Interviewer: The target is an ASCH domain-containing protein from Morganellaceae.

Target sequence: MSIYINALSILYPAVTNIIEKKKNVEIRSWYPQQIPLYNLLLVENNVYLKNDEDIDMDATAVAIVDVFSINCWTLQDFRNQSDEITLNREWKDNYYMWDIRNVRILNKSFKCYAKKGIYQLEIDKPEMLQYHV

Starting minibinder sequence: RKAKNKKELKQILREEEGMDDDEIDGIMANASARMSKEEREAYKAMSPEEQEAFLKEKLGPRGAKQFLVVSKGLKL

The two are predicted to dock like this:
Amino acid sequence: MSIYINALSILYPAVTNIIEKKKNVEIRSWYPQQIPLYNLLLVENNVYLKNDEDIDMDATAVAIVDVFSINCWTLQDFRNQSDEITLNREWKDNYYMWDIRNVRILNKSFKCYAKKGIYQLEIDKPEMLQYHV
Amino acid sequence: RKAKNKKELKQILREEEGMDDDEIDGIMANASARMSKEEREAYKAMSPEEQEAFLKEKLGPRGAKQFLVVSKGLKL
């Protein structure tokens, strides 16, 4: 019995920093049409995905989060943020901070494919999405 | 053509490789997180053949290719 979950692919080390509570926002030049996003599976991938058809077949689902709000990434925000948040990016106008909340680390991470952006992932067994409070 | 700084690197990569800032920054951050400071210094002293082998080991074949494209413009 399979289920579907919305997933967000994020290049290593950003998810690791989120789980270790060193990073509480995801910074992107785009944002989804609908917010808030609940129960978004974070998939950490190993290679940069440039085109919509690119796939990383060796990525890892690690956590489920909510994205409660998205705000413009101001120069002041950048100046107050650590390298673990910015990942050494220079500040640029028209970037957005996705506020990551309710990080739920999976009891057991699992291998899966990663596609660019937000995509639907089929999960073979609902137990794979169990997490510890 | 070689970049003198990060801004010039991004311009060269955009013009020659069609890479935007997100791609360049992502590749660089990923590589930096996978290599220690000592490993990054050792890498600089390796021959081109040693460098390619090292990157394939640390980043995998696809990651190594991505980093080599970015790093070619970053001759210091």

Designer: All structures and outcomes here are computed, inferred from a model's predictions rather than measured.

Interviewer: What happens with leucine in place of the binder's Arg34?

Designer: It is predicted to be highly damaging. In the starting design, Arg34 on helix 2 rests against the target's Tyr12 and hydrogen-bonds to its Asn46. With leucine, no reliable binding arrangement emerges. The site may need arginine's reach and polar tip, both of which leucine lacks.

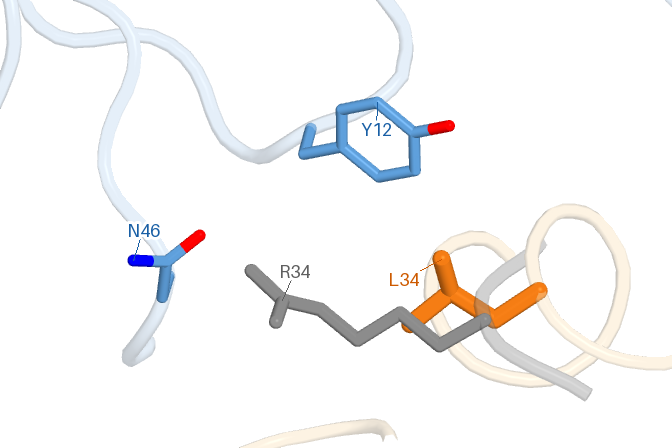
Leucine in place of Arg34, with the old side chain gray, the new one orange, and the target's Tyr12 and Asn46 blue. Dashes in these pictures mark polar contacts in a single prediction; a bond that most other predictions lack is treated as absent in the text.

Interviewer: And tyrosine in place of Lys6, on helix 1?

Designer: The substitution is predicted to be damaging. Lysine hydrogen-bonds to the backbone of the target's Asn88 and lies against its Glu90, whereas tyrosine only grazes Glu90. The backbone bond from binder Gly18 to target Lys50 also goes. A flexible, positive side chain probably suits this acidic spot better.

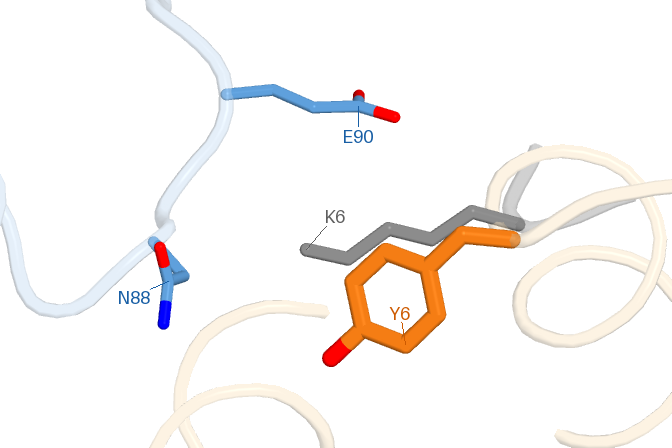
Tyrosine in place of Lys6, with target Asn88 and Glu90.

Interviewer: What about leucine in place of Arg62, on helix 5?

Designer: That is predicted to be severely damaging. Leucine preserves the packing against target Val47, but cannot reproduce arginine's hydrogen bond to the Ile55 backbone or its salt bridge with Asp56. Those polar links to the target seem important, so the starting design remains the running best.

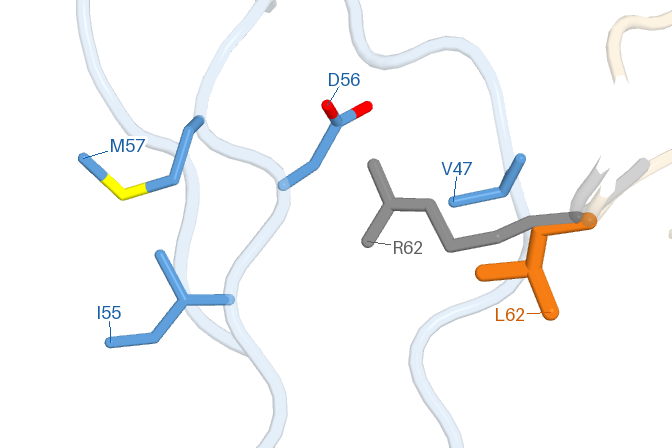
Leucine in place of Arg62, with target Val47, Ile55 and Asp56.

Interviewer: How does alanine in place of neighbouring Gly63 fare?

Designer: It is predicted to be advantageous, and becomes the running best. Glycine brushes target Val47, and alanine brushes Asn46 as well. Elsewhere, the binder's Glu17 gains a backbone hydrogen bond to target Lys50, its Ile27 settles against Tyr48, and its Asn30 bonds to Asn46 while leaving Leu11. Alanine favors helices more than glycine does, so it may steady helix 5 and adjust the wider fit.

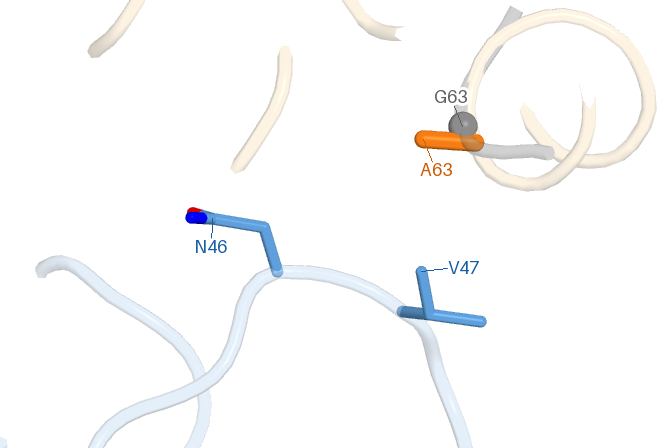
Alanine in place of Gly63, with target Asn46 and Val47.

Interviewer: With Ala63 carried forward, what does histidine in place of Asn30 do?

Designer: It is predicted to be tolerated, leaving the running best unchanged. Asn30, on helix 2, hydrogen-bonds to the target's Asn46 and Tyr12 backbone. Histidine trades those bonds for packing against both residues and Leu11, while binder Arg34 switches from packing against Asn46 to bonding with it. The gains and losses may roughly cancel.

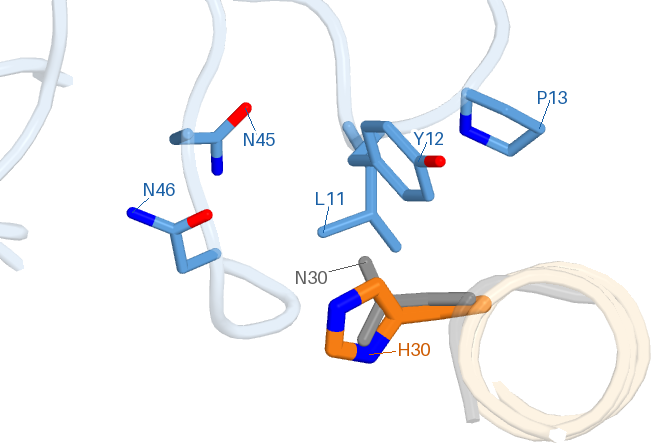
Histidine in place of Asn30, with target Leu11, Tyr12 and Asn46.

Interviewer: What about leucine in place of Arg62 again, now beside Ala63?

Designer: This time the substitution is predicted to be tolerated, though it is not kept. Leucine again retains the contact with target Val47 and loses the bond to the Ile55 backbone. In this background, however, arginine has no salt bridge with Asp56 to give up. That may explain the difference, and it shows how a substitution's cost can depend on its neighbours.

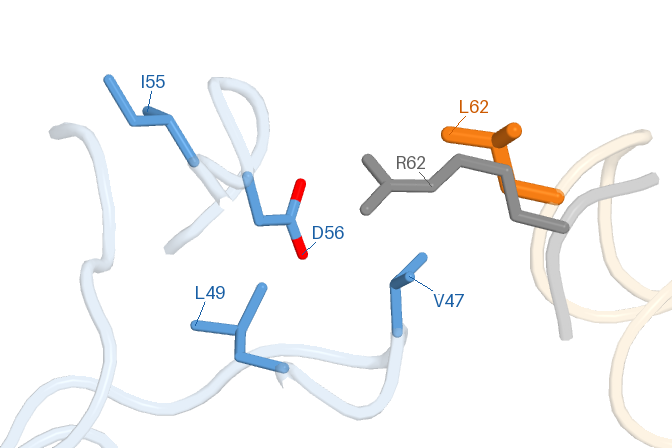
Leucine in place of Arg62, with target Val47, Leu49, Ile55 and Asp56.

Interviewer: Take methionine in place of Asp21 together with serine in place of Ala33, both on helix 2.

Designer: Together they are predicted to be highly damaging. Methionine gives up aspartate's salt bridge with target Lys92, while serine sits against target Tyr12 and Pro13 much as alanine does. The binder also loses hydrogen bonds from Lys6 to target Asn88, and from Glu17 and Gly18 to target Lys50. The missing charge is a plausible cause, but neither substitution is seen alone.

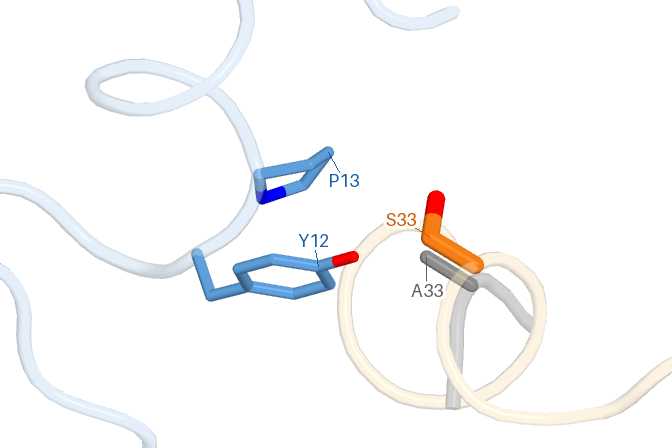
Serine in place of Ala33, with target Tyr12 and Pro13.

Interviewer: And glutamine in place of Asn30?

Designer: Although chemically similar, it is predicted to be very damaging. Glutamine packs against the target's Leu11, Tyr12 and Asn46 and bonds to the Asn46 backbone, but loses the Tyr12 backbone bond. Histidine loses that too, so it cannot be the whole explanation. Here binder Ile27 also leaves target Tyr48, suggesting that the longer, more flexible side chain disturbs how helix 2 sits.

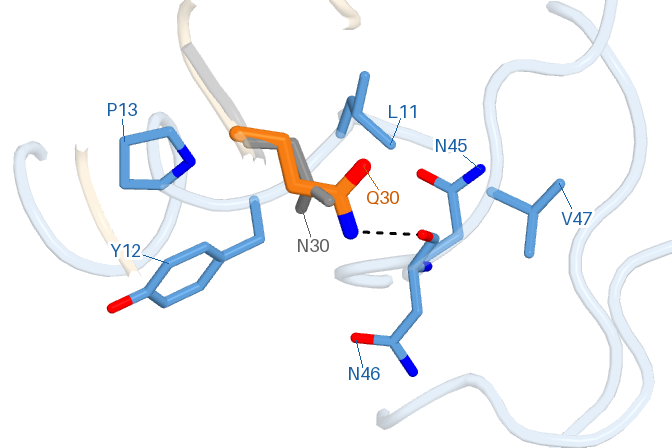
Glutamine in place of Asn30, with target Leu11, Tyr12 and Asn46.

Interviewer: What comes of serine in place of Asp20, in the loop before helix 2?

Designer: The variant is predicted to be tolerated, with no real gain, and is not carried forward. Either side chain only skims target Tyr48, so the charge seems dispensable. The backbone bond from binder Glu17 to target Lys50 disappears at no evident cost.

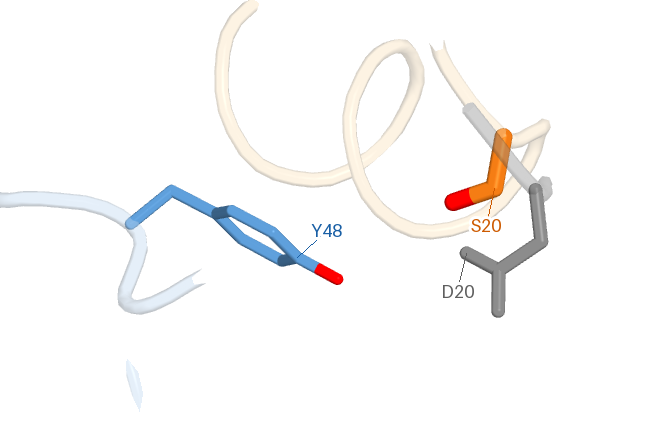
Serine in place of Asp20, with target Tyr48.

Interviewer: How about phenylalanine in place of Arg34?

Designer: Like leucine, it is predicted to be severely damaging. In the running best, arginine lies against the target's Tyr12 and Asn46, while the phenylalanine variant finds no dependable placement. An aromatic ring might seem a natural partner for tyrosine, but neither hydrophobic replacement stands in for the long, charged side chain.

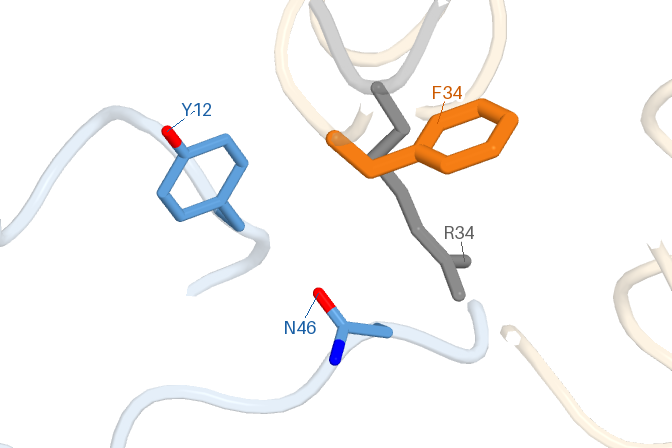
Phenylalanine in place of Arg34, with target Tyr12 and Asn46.

Interviewer: And arginine in place of Asn30?

Designer: This substitution is predicted to be highly damaging. Where asparagine bonds to the target's Asn46 and Tyr12 backbone, arginine leaves the complex too uncertain for contacts to be read. Taken with glutamine and histidine, this suggests that the site accepts compact side chains more readily than long, flexible ones.

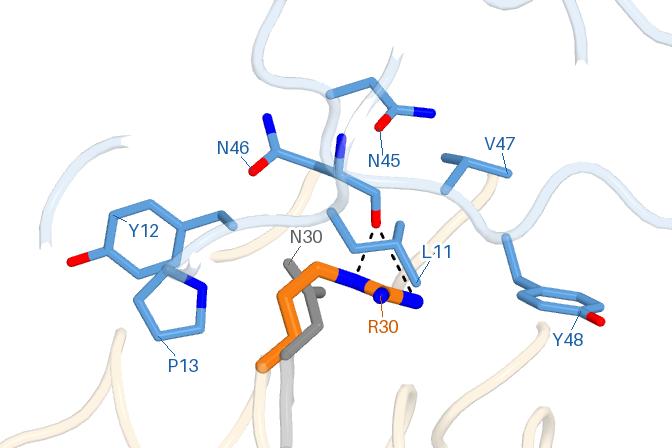
Arginine in place of Asn30, with target Leu11, Tyr12, Asn46 and Tyr48.

Interviewer: What about glycine in place of Glu17 plus valine in place of Gly18?

Designer: The pair is predicted to be very damaging. Both positions, where helix 1 runs into a loop, bond to target Lys50 through their backbones. Val18 keeps its bond and Gly17 does not, but tolerated variants lose that same bond, so the contacts explain little. Moving the glycine may strain the turn, since valine cannot adopt all of glycine's backbone shapes.

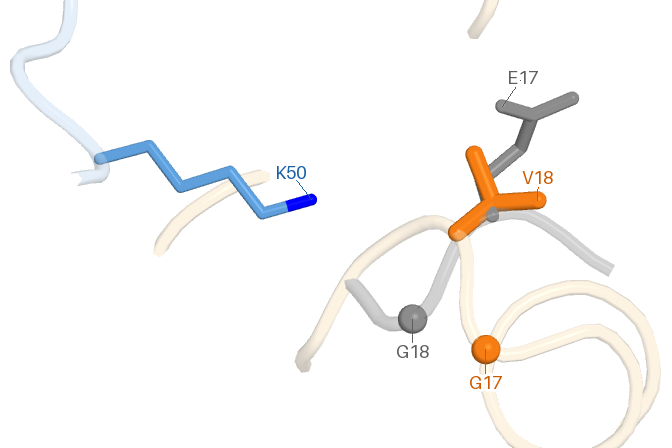
Glycine in place of Glu17 and valine in place of Gly18, with target Lys50.

Interviewer: How does tryptophan in place of Glu23, on helix 2, turn out?

Designer: It is predicted to be strongly damaging. Glutamate lies against the target's Tyr48 and Lys50 and forms a salt bridge with the lysine. Tryptophan keeps only the Tyr48 contact. Hydrogen bonds from binder Lys6, Gly18 and Asp22 to target Asn88, Lys50 and Ser29, respectively, also vanish. Losing the charge and adding bulk probably unsettles this whole stretch.

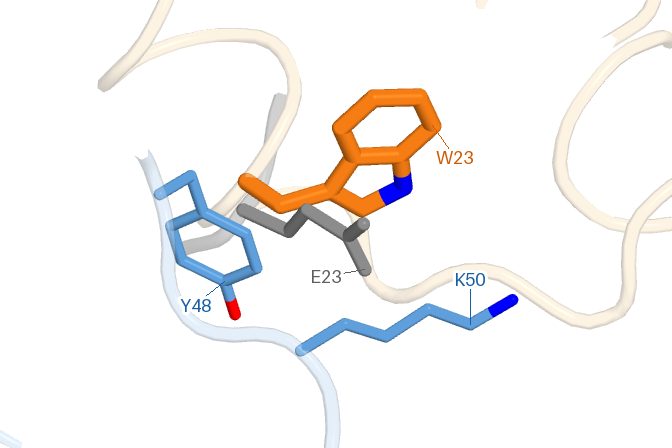
Tryptophan in place of Glu23, with target Tyr48 and Lys50.

Interviewer: Consider phenylalanine in place of Asp21 with glutamine in place of Arg34.

Designer: That combination is predicted to be severely damaging, and yields no trustworthy complex. It removes both the aspartate that pairs with target Lys92 and the arginine that rests on target Tyr12 and Asn46. Either loss could be responsible, though the outcome agrees with the other replacements of Arg34.

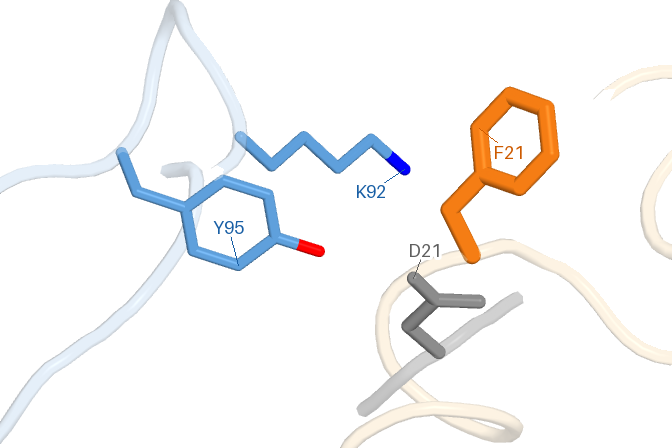
Phenylalanine in place of Asp21, with target Lys92 and Tyr95.

Interviewer: And tyrosine in place of Lys10, on helix 1?

Designer: It is predicted to be tolerated, and the running best stays as it is. Lysine has only a glancing contact with target Glu90, and tyrosine an equally faint one with target Lys92. In this background, the position seems too peripheral to matter much.

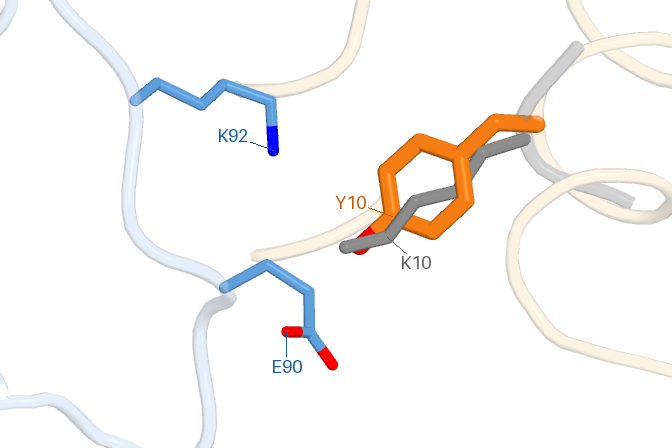
Tyrosine in place of Lys10, with target Glu90 and Lys92.

Interviewer: What follows from histidine in place of Lys6 and tyrosine in place of Gln66?

Designer: The variant is predicted to be highly damaging, with no convincing way of meeting the target. Lys6 normally bonds to the target's Asn88 backbone, while Gln66, on helix 5, rests against target Tyr48 and bonds to its backbone. Rings may be poorly shaped to reach those backbone atoms, but the two effects cannot be separated.

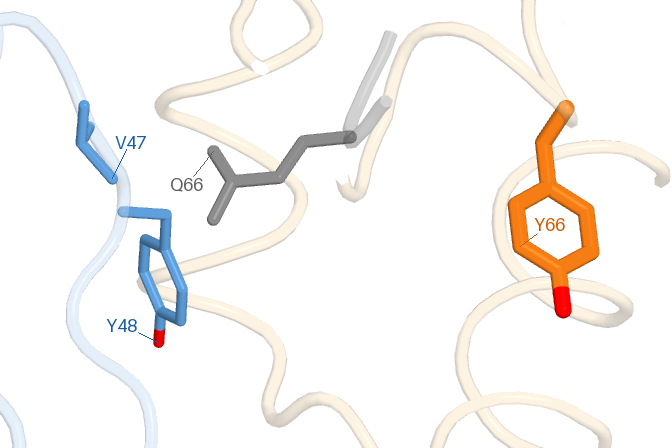
Tyrosine in place of Gln66, laid onto the earlier design's pose, with target Val47 and Tyr48.

Interviewer: And tyrosine in place of Gly18 alongside phenylalanine in place of Asp20?

Designer: These are predicted to be very damaging together, and the binder's position becomes uncertain. In the running best, the Gly18 backbone bonds to target Lys50 and Asp20 just grazes target Tyr48. Since serine is accepted at position 20, the lost charge is an unlikely cause. Crowding by the rings, or loss of glycine's flexibility, is more plausible.

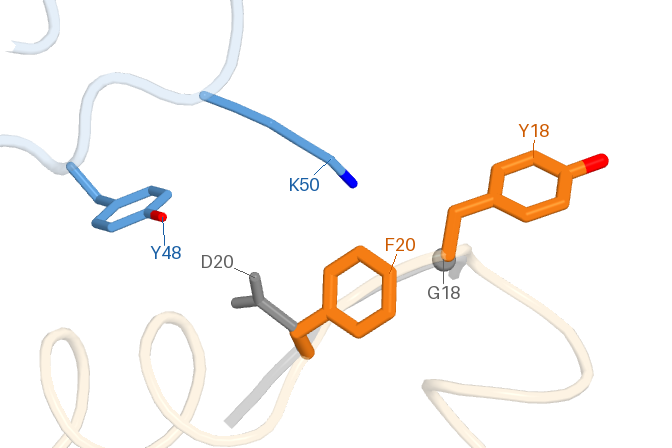
Tyrosine in place of Gly18 and phenylalanine in place of Asp20, laid onto the earlier design's pose, with target Tyr48 and Lys50.

Interviewer: What about valine in place of Ile24 with asparagine in place of Leu76?

Designer: This pair is predicted to be advantageous, and becomes the running best. Neither position 24, on helix 2, nor position 76, at the chain's end, touches the target consistently before or after. Binder Arg14 moves away from the like-charged target Lys92, but binder Asp25 approaches the like-charged target Glu90, and binder Glu17 and Asp22 lose bonds to target Lys50 and Ser29. The contacts do not explain the gain, and neither substitution can be credited alone.

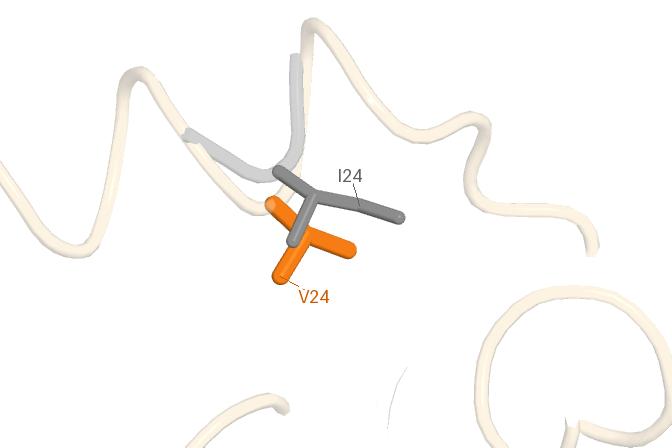
Valine in place of Ile24, with no target residue close enough to be drawn.

Interviewer: On that background, what does lysine in place of Gln66 do?

Designer: It is predicted to be severely damaging. Glutamine packs against target Tyr48 and bonds to its backbone, whereas lysine gives no credible complex. An amide can both donate and accept hydrogen bonds, while lysine only donates and adds a charge, which may not suit this site.

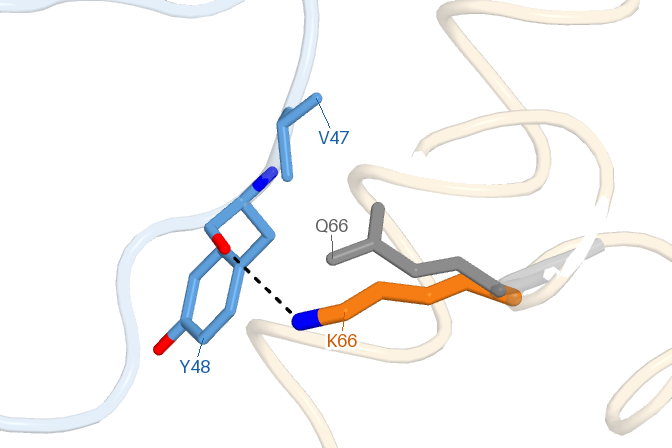
Lysine in place of Gln66, with target Val47 and Tyr48.

Interviewer: Which design is best overall?

Designer: The one with alanine in place of Gly63, valine in place of Ile24 and asparagine in place of Leu76. Its predicted interface is confident and far better than the starting design's.

Final sequence: RKAKNKKELKQILREEEGMDDDEVDGIMANASARMSKEEREAYKAMSPEEQEAFLKEKLGPRAAKQFLVVSKGLKN

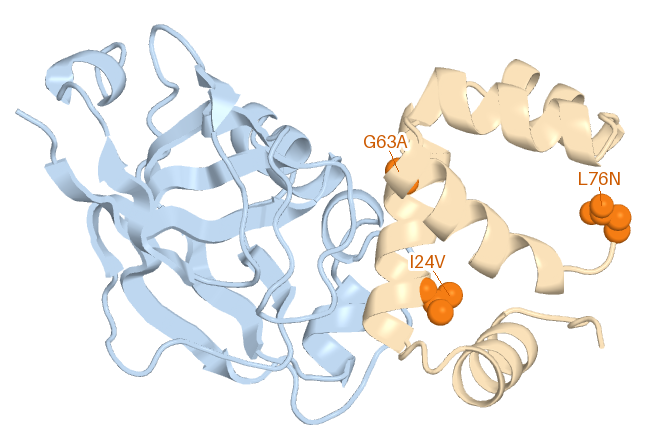
The final complex, with the target pale blue, the binder pale orange, and side chains that differ from the start as orange spheres.

Interviewer: So what does this target want from a binder?

Designer: The predictions favor a helix 2 that is acidic at one end, with Glu23 pairing with target Lys50 and, less certainly, Asp21 with target Lys92. Binder Asp22 and Ile27 meet target Tyr95 and Tyr48, though neither is varied. Around the target's Tyr12 and Asn46, the preference is for compact asparagine or histidine at binder position 30 and arginine at 34.

On either side, the predictions favor binder Lys6 reaching the target's Asn88 backbone, Gln66 meeting its Tyr48, and alanine over glycine at 63. Binder Arg62 seems to matter most when it pairs with target Asp56. Positions 10 and 20 appear more forgiving, although Lys10 forms a salt bridge with target Glu90 in the final design.

They argue against long, flexible side chains at binder position 30, hydrophobic ones at 34, lysine at 66, and rings at 6 or 23. The loop around the binder's Gly18 also looks best left flexible and uncrowded.